Antibody substitutions at a helical site on an ArsR-type protein

A lysine stood out at this site, extending its long, charged side chain from a helix beside a run of hydrophobic residues. The target was an HTH arsR-type domain-containing protein from unclassified Flavobacteriales, and the binder was an antibody Fv. Every structure and reported effect rested on a computed assessment of the interface, not on measurement.

Target sequence: MINKDNRITQTASLLKAIGHPIRVDIILCLSQNRNMTVTELCNTLDVPQPILSLHLGVLRKLNVLAVKKSGKRSIYSVLDISVKQIINIIYHTRISN

Starting design: VH: QVQLVQSGAEVKKPGSSVKVSCKASGGTFSNLAISWVRQAPGQGLEWMGGIIAGYGYTNYAQKFQGRVTITADESTSTAYMELSSLRSEDTAVYYCARIPYPDADDPDDYYFAMDIWGQGTTVTVSS VL: QSALTQPASVSASPGQSITISCTGTSSDIGAYDFVSWYQQHPGKAPKLLIFDVSKRPSGVSHRFSGSKSGNTASLTISGLQAEDEADYYCASLDVSDTWVFGTGTKVTVL

Computed backbone of the complex, before any changes:
């Protein structure tokens, strides 16, 4: 019974939530550049700040990203190592070229 | 400080379209996220879709995909919701509402909620 | 996209406390801490009471509090007053990036 194992539905929900192109791009970027500010992410990904902040907010509330305040700046990093590994494996090995 | 003022009531025939406006005042429009929510008589609230105004970034509820178009005009600080192929069950009060976005350097104050609402626009669809 | 489930009505006497439940799934309430609550008086637009599960906007009475456990969020109104008689809706973002509202609860002050 699929609905009897709540971990299956939670896993499916997490994968669906992170599957947005901008969210995948954020996770890949933070995998290569461990700690970045919102401004650095906007410039690197060429995404307007209000749109980027929406996706960062979603990933933070999913506990995929962590945020740390340093003065007035918010610094983002990957919190969920399993998500980081899955995205990097798919992007760098399975989706070659 | 921000206020949302909507266009007036409309009566429409089945099969036609309606375009409701939502004018923002008292704040900066370019970073506003505007959602559209409707409420049929005696019924609950139903989210239709939204836009990030200065960037044309839209998202729609699946139920309305293909029938709803949400746009914004930054020069007039006005968002629009157009619903096509109207049916009697589209009779409702249509609200616009703001989702506030934070400054780039303070994203921790970002709301994921509709904090300011327009007064509502009654649309009646009848033959 | 099923609406979040709320009781249709709740009633209590002035000064009592009530709790309104809002039950969703692992794809909405269970996925995020995005639950918000809205109060709507007859003929009026909704007003935000609670955001991010438990936070109150400026100007909202401390009598309103929110919480969440698993797939269920709760709004508590303590010290019930006549002006609290209204409809109450929960809302959440879901994993398909759409908002879903609860079915609504009519609160009656006896």
């Amino acid at each position: 019974m699929i609905n009897k194992d709540n971990r299956i539905t939670q896993t499916a929900s997490l994968l669906k939530a992170i599957g947005h192109p901008i969210r995948v791009d954020i996770i890949l970027c933070l995998s290569q550049n461990r700690n970045m500010t919102v401004t650095e992410l906007c410039n690197t990904l060429d995404v307007p700040q209000p749109i980027l902040s929406l996706h960062l907010g979603v990933l933070r509330k999913l506990n995929v990203l962590a945020v740390k305040k340093s003065g007035k700046r918010s610094i983002y990093s990957v919190l969920d190592i399993s998500v980081k590994q899955i995205i990097n494996i798919i992007y760098h090995t399975r989706i070659s070229n | 400080q921000v206020q949302l003022v909507q266009s007036g009531a409309e009566v429409k025939k089945p099969g036609s379209s309606v375009k409701v406006s939502c004018k923002a005042s008292g704040g900066t429009f370019s970073n506003l996220a505007i959602s559209w929510v409707r409420q049929a008589p005696g019924q609950g609230l139903e989210w239709m879709g939204g836009i990030i105004a200065g960037y044309g970034y839209t998202n729609y509820a699946q139920k309305f995909q293909g029938r709803v178009t949400i746009t914004a005009d930054e020069s007039t600080s006005t968002a629009y919701m157009e619903l096509s192929s109207l049916r009697s069950e589209d009779t409702a009060v249509y609200y616009c509402a703001r989702i506030p976005y934070p400054d780039a350097d303070d994203p921790d104050d970002y709301y994921f909620a509709m904090d300011i609402w327009g007064q509502g626009t009654t649309v009646t669809v009848s033959s | 996209q099923s609406a979040l489930t709320q009781p249709a009505s709740v009633s209590a006497s002035p000064g009592q406390s009530i709790t309104i439940s809002c039950t969703g799934t692992s794809s909405d309430i269970g996925a995020y801490d995005f639950v918000s609550w809205y109060q709507q008086h007859p003929g009026k637009a909704p007003k935000l009471l609670i955001f991010d599960v438990s936070k109150r906007p400026s100007g909202v009475s401390h009598r309103f509090s929110g919480s969440k456990s698993g797939n269920t969020a709760s709004l508590t109104i303590s010290g019930l007053q006549a002006e609290d008689e209204a409809d109450y809706y929960c809302a959440s973002l879901d994993v398909s990036d759409t908002w879903v509202f609860g079915t609504g609860t009519k609160v009656t002050v006896l």

The prefixes H: and L: mark the binder's heavy and light chains, each numbered sequentially; unprefixed residues, including that lysine, Lys61, belong to the target. Each design was built from and compared with the working design, the best obtained up to that point.

1. Predicted engagement of the target by the H:Y57F, L:F34Y, L:S96A variant waned sharply. H:Tyr57 had hydrogen-bonded to His55 and L:Ser96 to Lys16, while L:Phe34 had lain against Val58 and Lys61. Removing two bonding hydroxyls may have mattered, but the variant could not be placed reliably and was discarded.

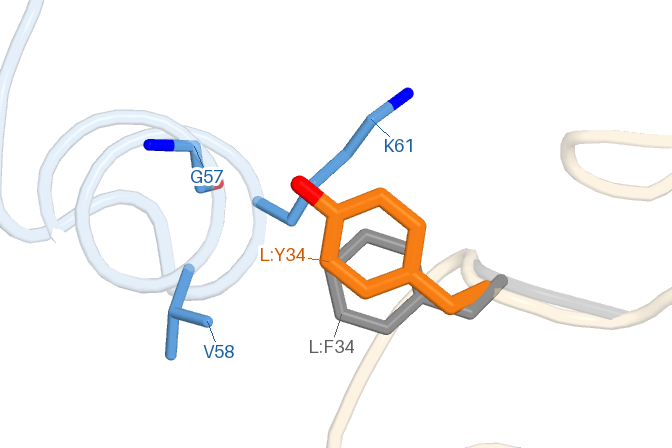
L:F34Y is shown with the old side chain gray, the new one orange, and target residues Gly57, Val58 and Lys61 blue. The close-ups each come from a single predicted structure, whose polar contacts are dashed; only those that persist from model to model count as bonds in the text.

2. Swapping in H:A104P, L:V95T and L:D97T was predicted to leave a far weaker binder, with no dependable binding geometry. H:Ala104 had only grazed Val38, but L:Val95 had covered Ser13, Lys16 and Ala17, and L:Asp97 had formed a salt bridge with Arg23. Neutral threonine could not supply that charge, a plausible part of the loss.

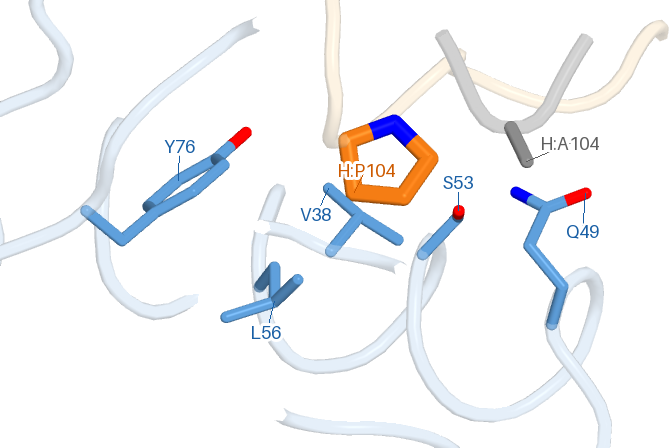
H:A104P, superimposed on the earlier pose, is shown with Val38, Gln49 and Ser53.

3. The change to H:Y57H, H:P107H and L:Y32W made the modelled hold much looser. H:Tyr57 had met Ile51 and His55, L:Tyr32 had rested on Val58 and Leu62, and H:Pro107 had been peripheral. Resizing two aromatic contacts may have spoiled their fit, although the new complex was too uncertain to show this.

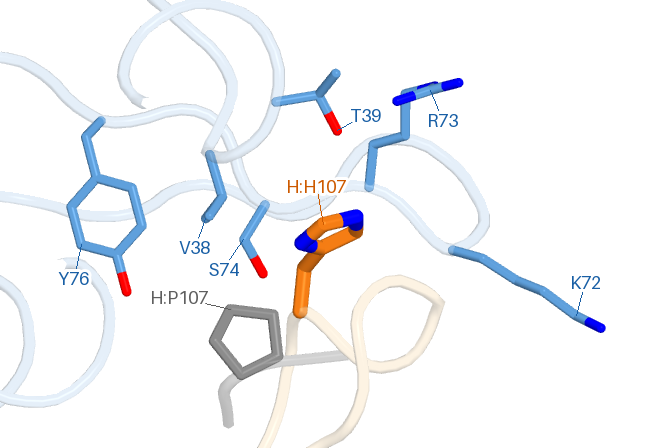
H:P107H is shown with Val38, Arg73, Ser74 and Tyr76.

4. Our model estimated that H:Y55D, H:A104P and H:P107D greatly diminished binding. Of the three original residues, only H:Tyr55 had made substantial contact, across Pro48, Pro50 and Ile51. A carboxylate would probably suit that nonpolar patch poorly, but no trustworthy arrangement emerged to test the idea.

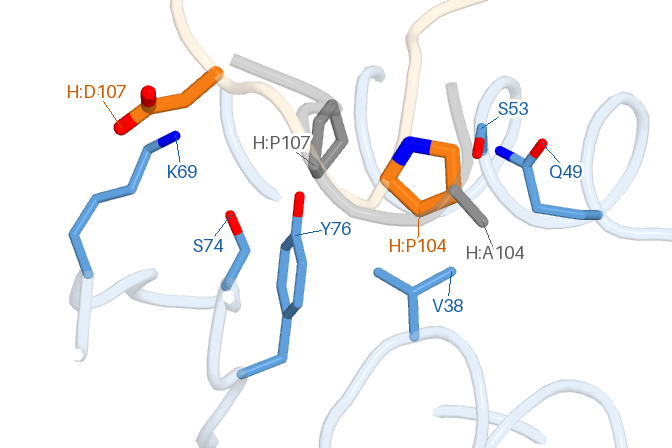
H:A104P and H:P107D, superimposed on the earlier pose, are shown with Val38, Lys69 and Ser74.

5. After H:Y55V and L:D52I, the binder was expected to hold the target far more loosely than the working design did. Neither new residue kept a stable contact: the tyrosine's packing and the salt bridge from L:Asp52 to Lys61 both disappeared, and H:Ile52 left Ile51. Either substitution could have been responsible, and the starting sequence remained the working design.

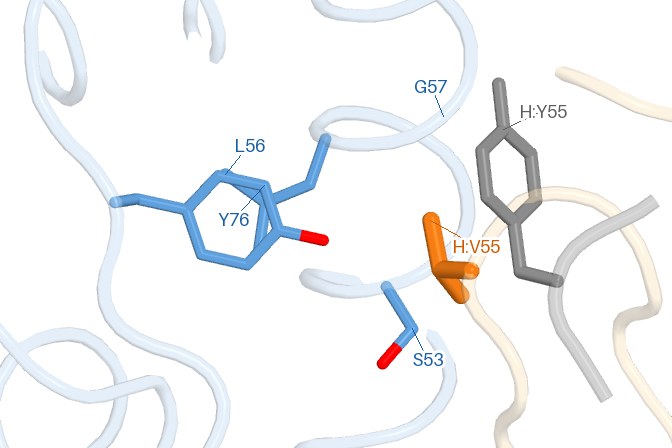
H:Y55V, with the old binder superimposed on the new pose, is shown with Ser53, Leu56, Gly57 and Tyr76.

6. Computed engagement by the H:Y101L, L:A31L variant intensified. H:Leu101 retained the tyrosine's contact with Pro50. Whereas L:Ala31 had merely brushed Lys61 and Leu62, the longer leucine settled against Ser13 and Leu62. Better nonpolar filling may have outweighed the loss of the hydrogen bond between L:Ser96 and Lys16. Both substitutions were carried forward.

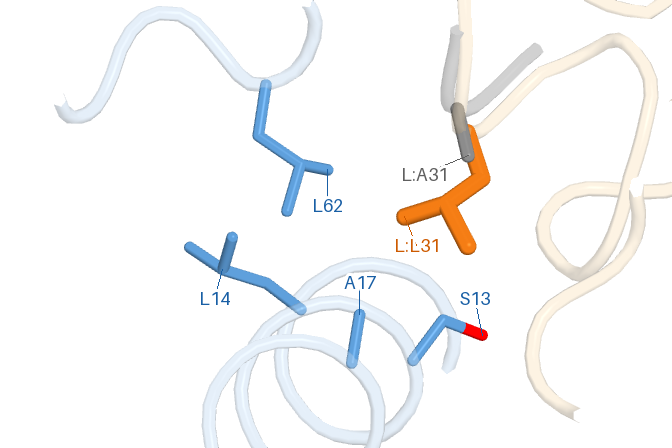
L:A31L is shown with Ser13, Leu14, Ala17 and Leu62.

7. Introducing H:I52Y and L:L93D gave a much weaker predicted binder, whose position on the target was unresolved. H:Ile52 had leaned on Ile51, and L:Leu93 had just reached Val58. A bulky ring at the first position or a charge at the second could have disturbed this hydrophobic face.

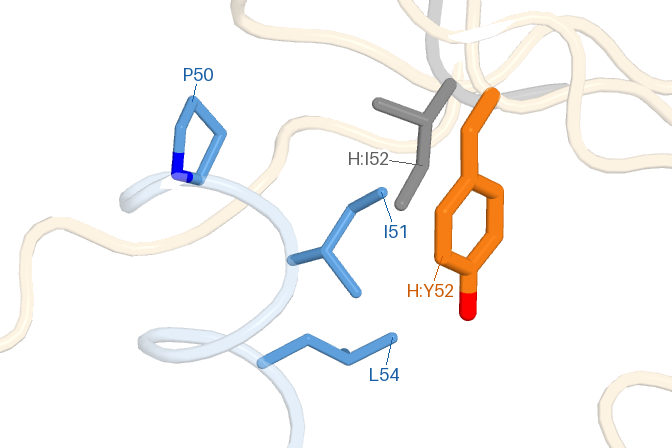
H:I52Y is shown with Pro50, Ile51 and Leu54.

8. The substitutions H:G56S, H:I99L and H:P107Y tightened the modelled hold. H:Tyr107 preserved the proline's contacts with Val67 and Ser74, reached Lys69 and added a backbone hydrogen bond with Arg60. H:Pro102 gained another with Ser53. The other two positions made no lasting contact before or after, so the gain may have arisen around the tyrosine, though indirect effects could not be excluded. All three entered the working design.

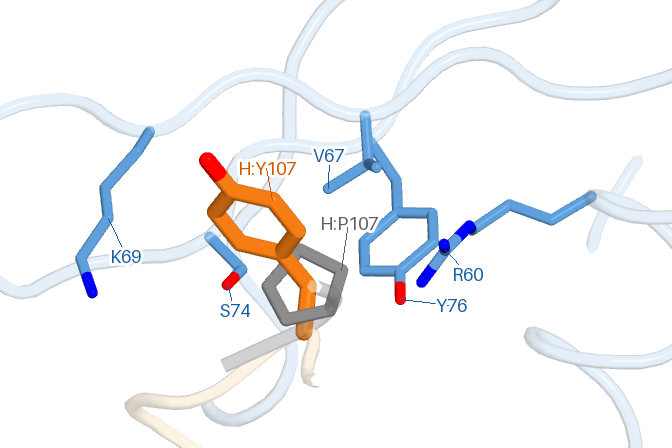
H:P107Y is shown with Arg60, Val67, Lys69 and Ser74.

9. Our model estimated that H:Y55T, H:Y110W and L:F34L boosted binding. H:Tyr110 had lacked a consistent partner, whereas tryptophan spread over Gly57, Arg60 and Lys61, its broad ring presumably using the space above the glycine. H:Thr55 kept only Ile51 of the tyrosine's partners, and L:Leu34 stayed against Lys61. Elsewhere, hydrogen bonds formed from L:Ser26 to Thr9 and from L:Asp33 to Asn63, while H:Pro102 released Gln49 and H:Ala104 left Val38. All three substitutions were retained.

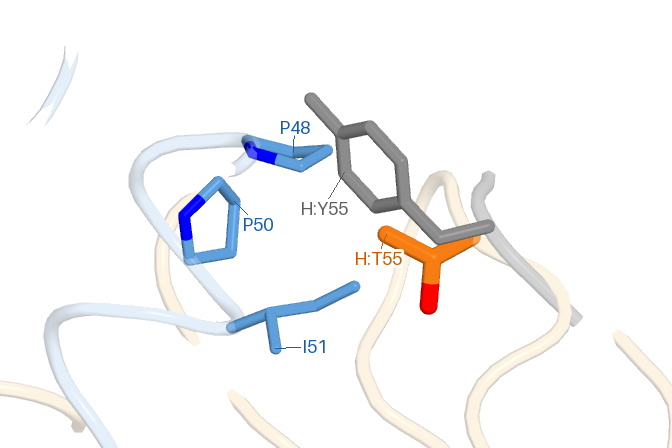
H:Y55T is shown with Pro48, Pro50 and Ile51.

10. After H:Y107D, H:F112L and L:S26D, the binder was predicted to hold on about as tightly as the working design. H:Tyr107 by then only skimmed Ser74, and its replacement lay against Lys69. L:Asp26 reproduced the serine's contacts with Thr9, Gln10 and Ser13. H:Leu112 kept Val58 but gave up Leu54, Gly57 and Lys61, and H:Trp110 and L:Tyr32 also left Lys61. Gains, including a restored bond from H:Pro102 to Gln49, may have offset these losses. The variant was not adopted.

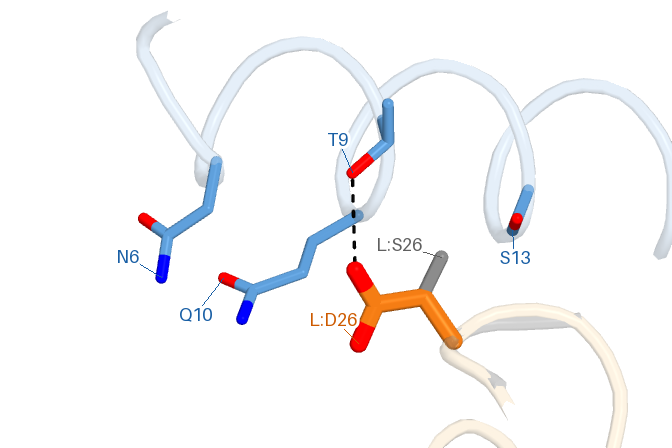
L:S26D is shown with Thr9, Gln10 and Ser13.

11. Modelled engagement by the H:D108T, L:L31Y variant fell steeply. The threonine lost only a marginal contact with Lys69, and L:Tyr31 added Ala17 to the leucine's partners, Ser13, Leu14 and Leu62. Despite new contacts at Lys72 and Gln10, H:Phe112 withdrew from Gly57 and Lys61, and H:Pro102 lost its bond to Ser53. The larger ring may have shifted the binder at the expense of central packing.

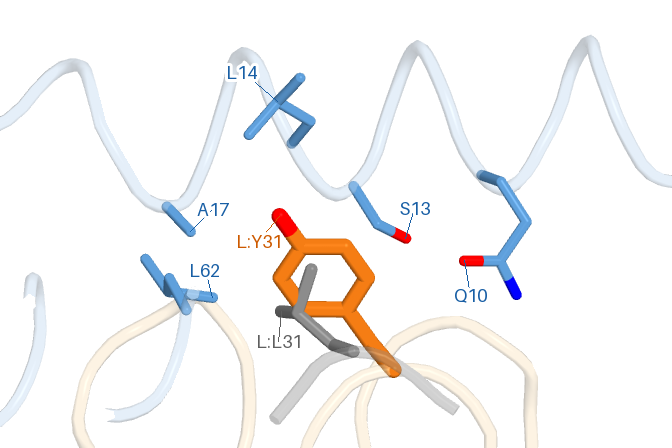
L:L31Y is shown with Ser13, Leu14, Ala17 and Leu62.

12. Swapping in H:Y107F, H:D108Y and L:D97K was expected to leave a far weaker binder, and no credible complex was obtained. The two heavy-chain residues had made only glancing contacts, whereas L:Asp97 had paired with Arg23. Turning that attraction into repulsion was a likely contributor, though it was not tested alone.

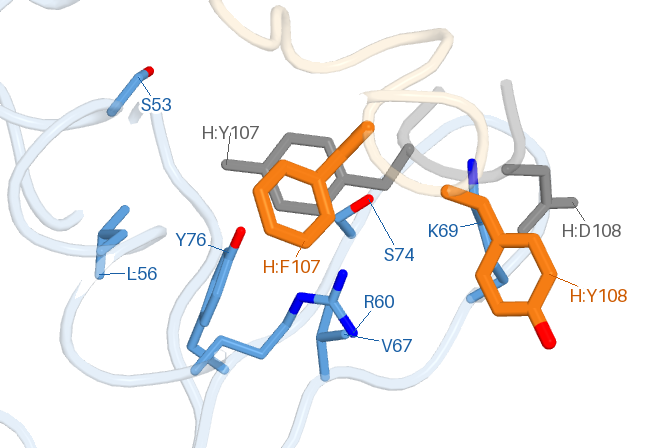
H:Y107F and H:D108Y are shown with Arg60, Val67, Lys69 and Ser74.

13. With H:N31F, L:D33N and L:V95I, the computed hold was neither appreciably tighter nor looser. H:Phe31 made firmer contact with Gln49 than the asparagine had. L:Asn33 kept the backbone bond to Lys61 but lost Asn63, and L:Ile95 kept Ser13 and Lys16 but lost Ala17. L:Ser26 also released Thr9, and L:Tyr32 left Lys61. The contacts did not explain why these losses cost so little, and the working design was kept.

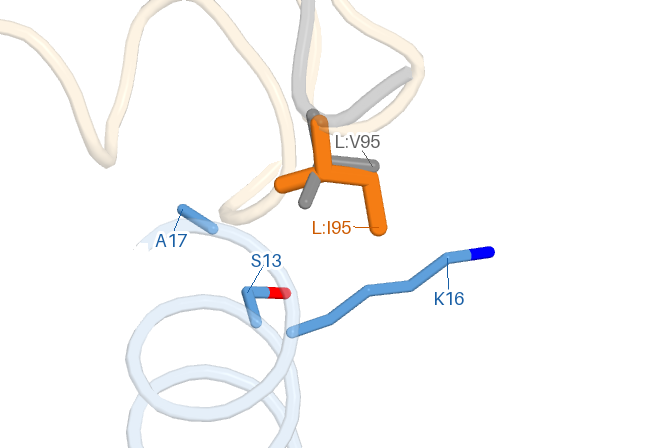
L:V95I is shown with Ser13, Lys16 and Ala17.

14. Our model estimated that H:D105G and L:D33E left binding essentially unchanged. H:Gly105 traded the aspartate's faint contact with Lys72 for a backbone hydrogen bond with Lys69. L:Glu33 lost Asn63 but retained the backbone bond to Lys61, which apparently tolerated several side chains. Neither substitution was carried forward.

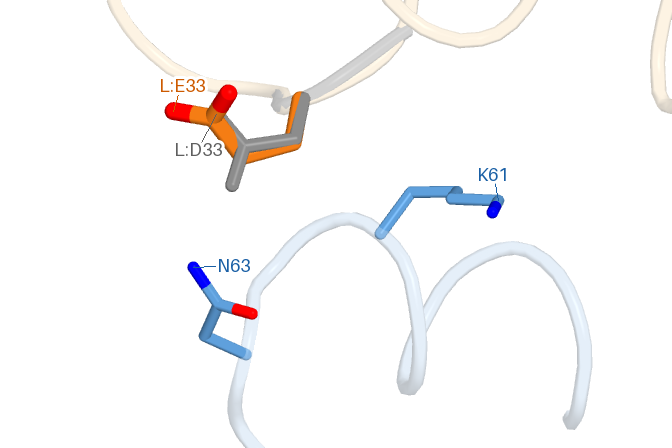
L:D33E is shown with Lys61 and Asn63.

15. After H:D103E, H:F112L and L:L34R, the predicted hold was far looser than that of the working design. H:Glu103 turned slight contacts into packing with Val38 and a hydrogen bond to Ser74. However, H:Leu112 retained only Gly57, H:Trp110 lost Gly57 and Lys61, and L:Ser26 lost Thr9. L:Arg34 still touched Lys61 but brought a like charge beside it. Since H:F112L had been tolerated in design 10, this repulsion was a plausible, though unisolated, cause.

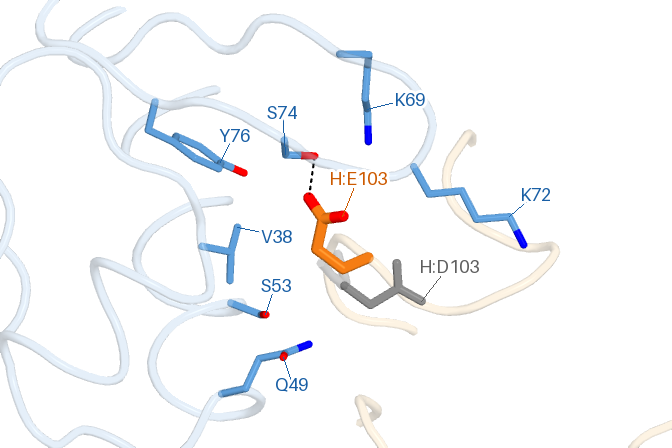
H:D103E is shown with Val38, Gln49, Ser53 and Ser74.

Design 9 was the best overall, with a confidently modelled interface and far better predicted binding than the start. It carried H:Y55T, H:G56S, H:I99L, H:Y101L, H:P107Y, H:Y110W, L:A31L and L:F34L.

Final design: VH: QVQLVQSGAEVKKPGSSVKVSCKASGGTFSNLAISWVRQAPGQGLEWMGGIIAGTSYTNYAQKFQGRVTITADESTSTAYMELSSLRSEDTAVYYCARLPLPDADDYDDWYFAMDIWGQGTTVTVSS VL: QSALTQPASVSASPGQSITISCTGTSSDIGLYDLVSWYQQHPGKAPKLLIFDVSKRPSGVSHRFSGSKSGNTASLTISGLQAEDEADYYCASLDVSDTWVFGTGTKVTVL

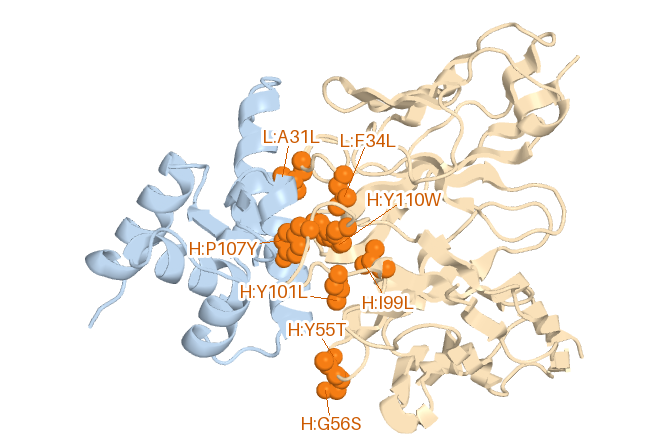
The final complex is shown with the target pale blue, the binder pale orange and the substituted side chains as orange spheres.

The predictions favored nonpolar cover along the helix from Pro50 to Leu62: H:Ile52 and H:Leu101 at Pro50 and Leu54, the rings of H:Trp110 and H:Phe112 around Gly57, uncharged L:Leu34 at Lys61, and aliphatic L:Leu31 spanning Leu14 and Leu62. L:Val95 extended this cover to Ala17. The favored polar partners were L:Asp52 for Lys61, L:Asp97 for Arg23 and H:Tyr57 for His55, while L:Ser26 and L:Asp33 accepted polar replacements. Because substitutions always came in groups, each preference remained an inference. With that caveat, the predictions argued against removing either salt bridge or H:Tyr57, placing positive charge beside Lys61, putting acids on the hydrophobic face, and enlarging H:Ile52 or L:Leu31 to tyrosine.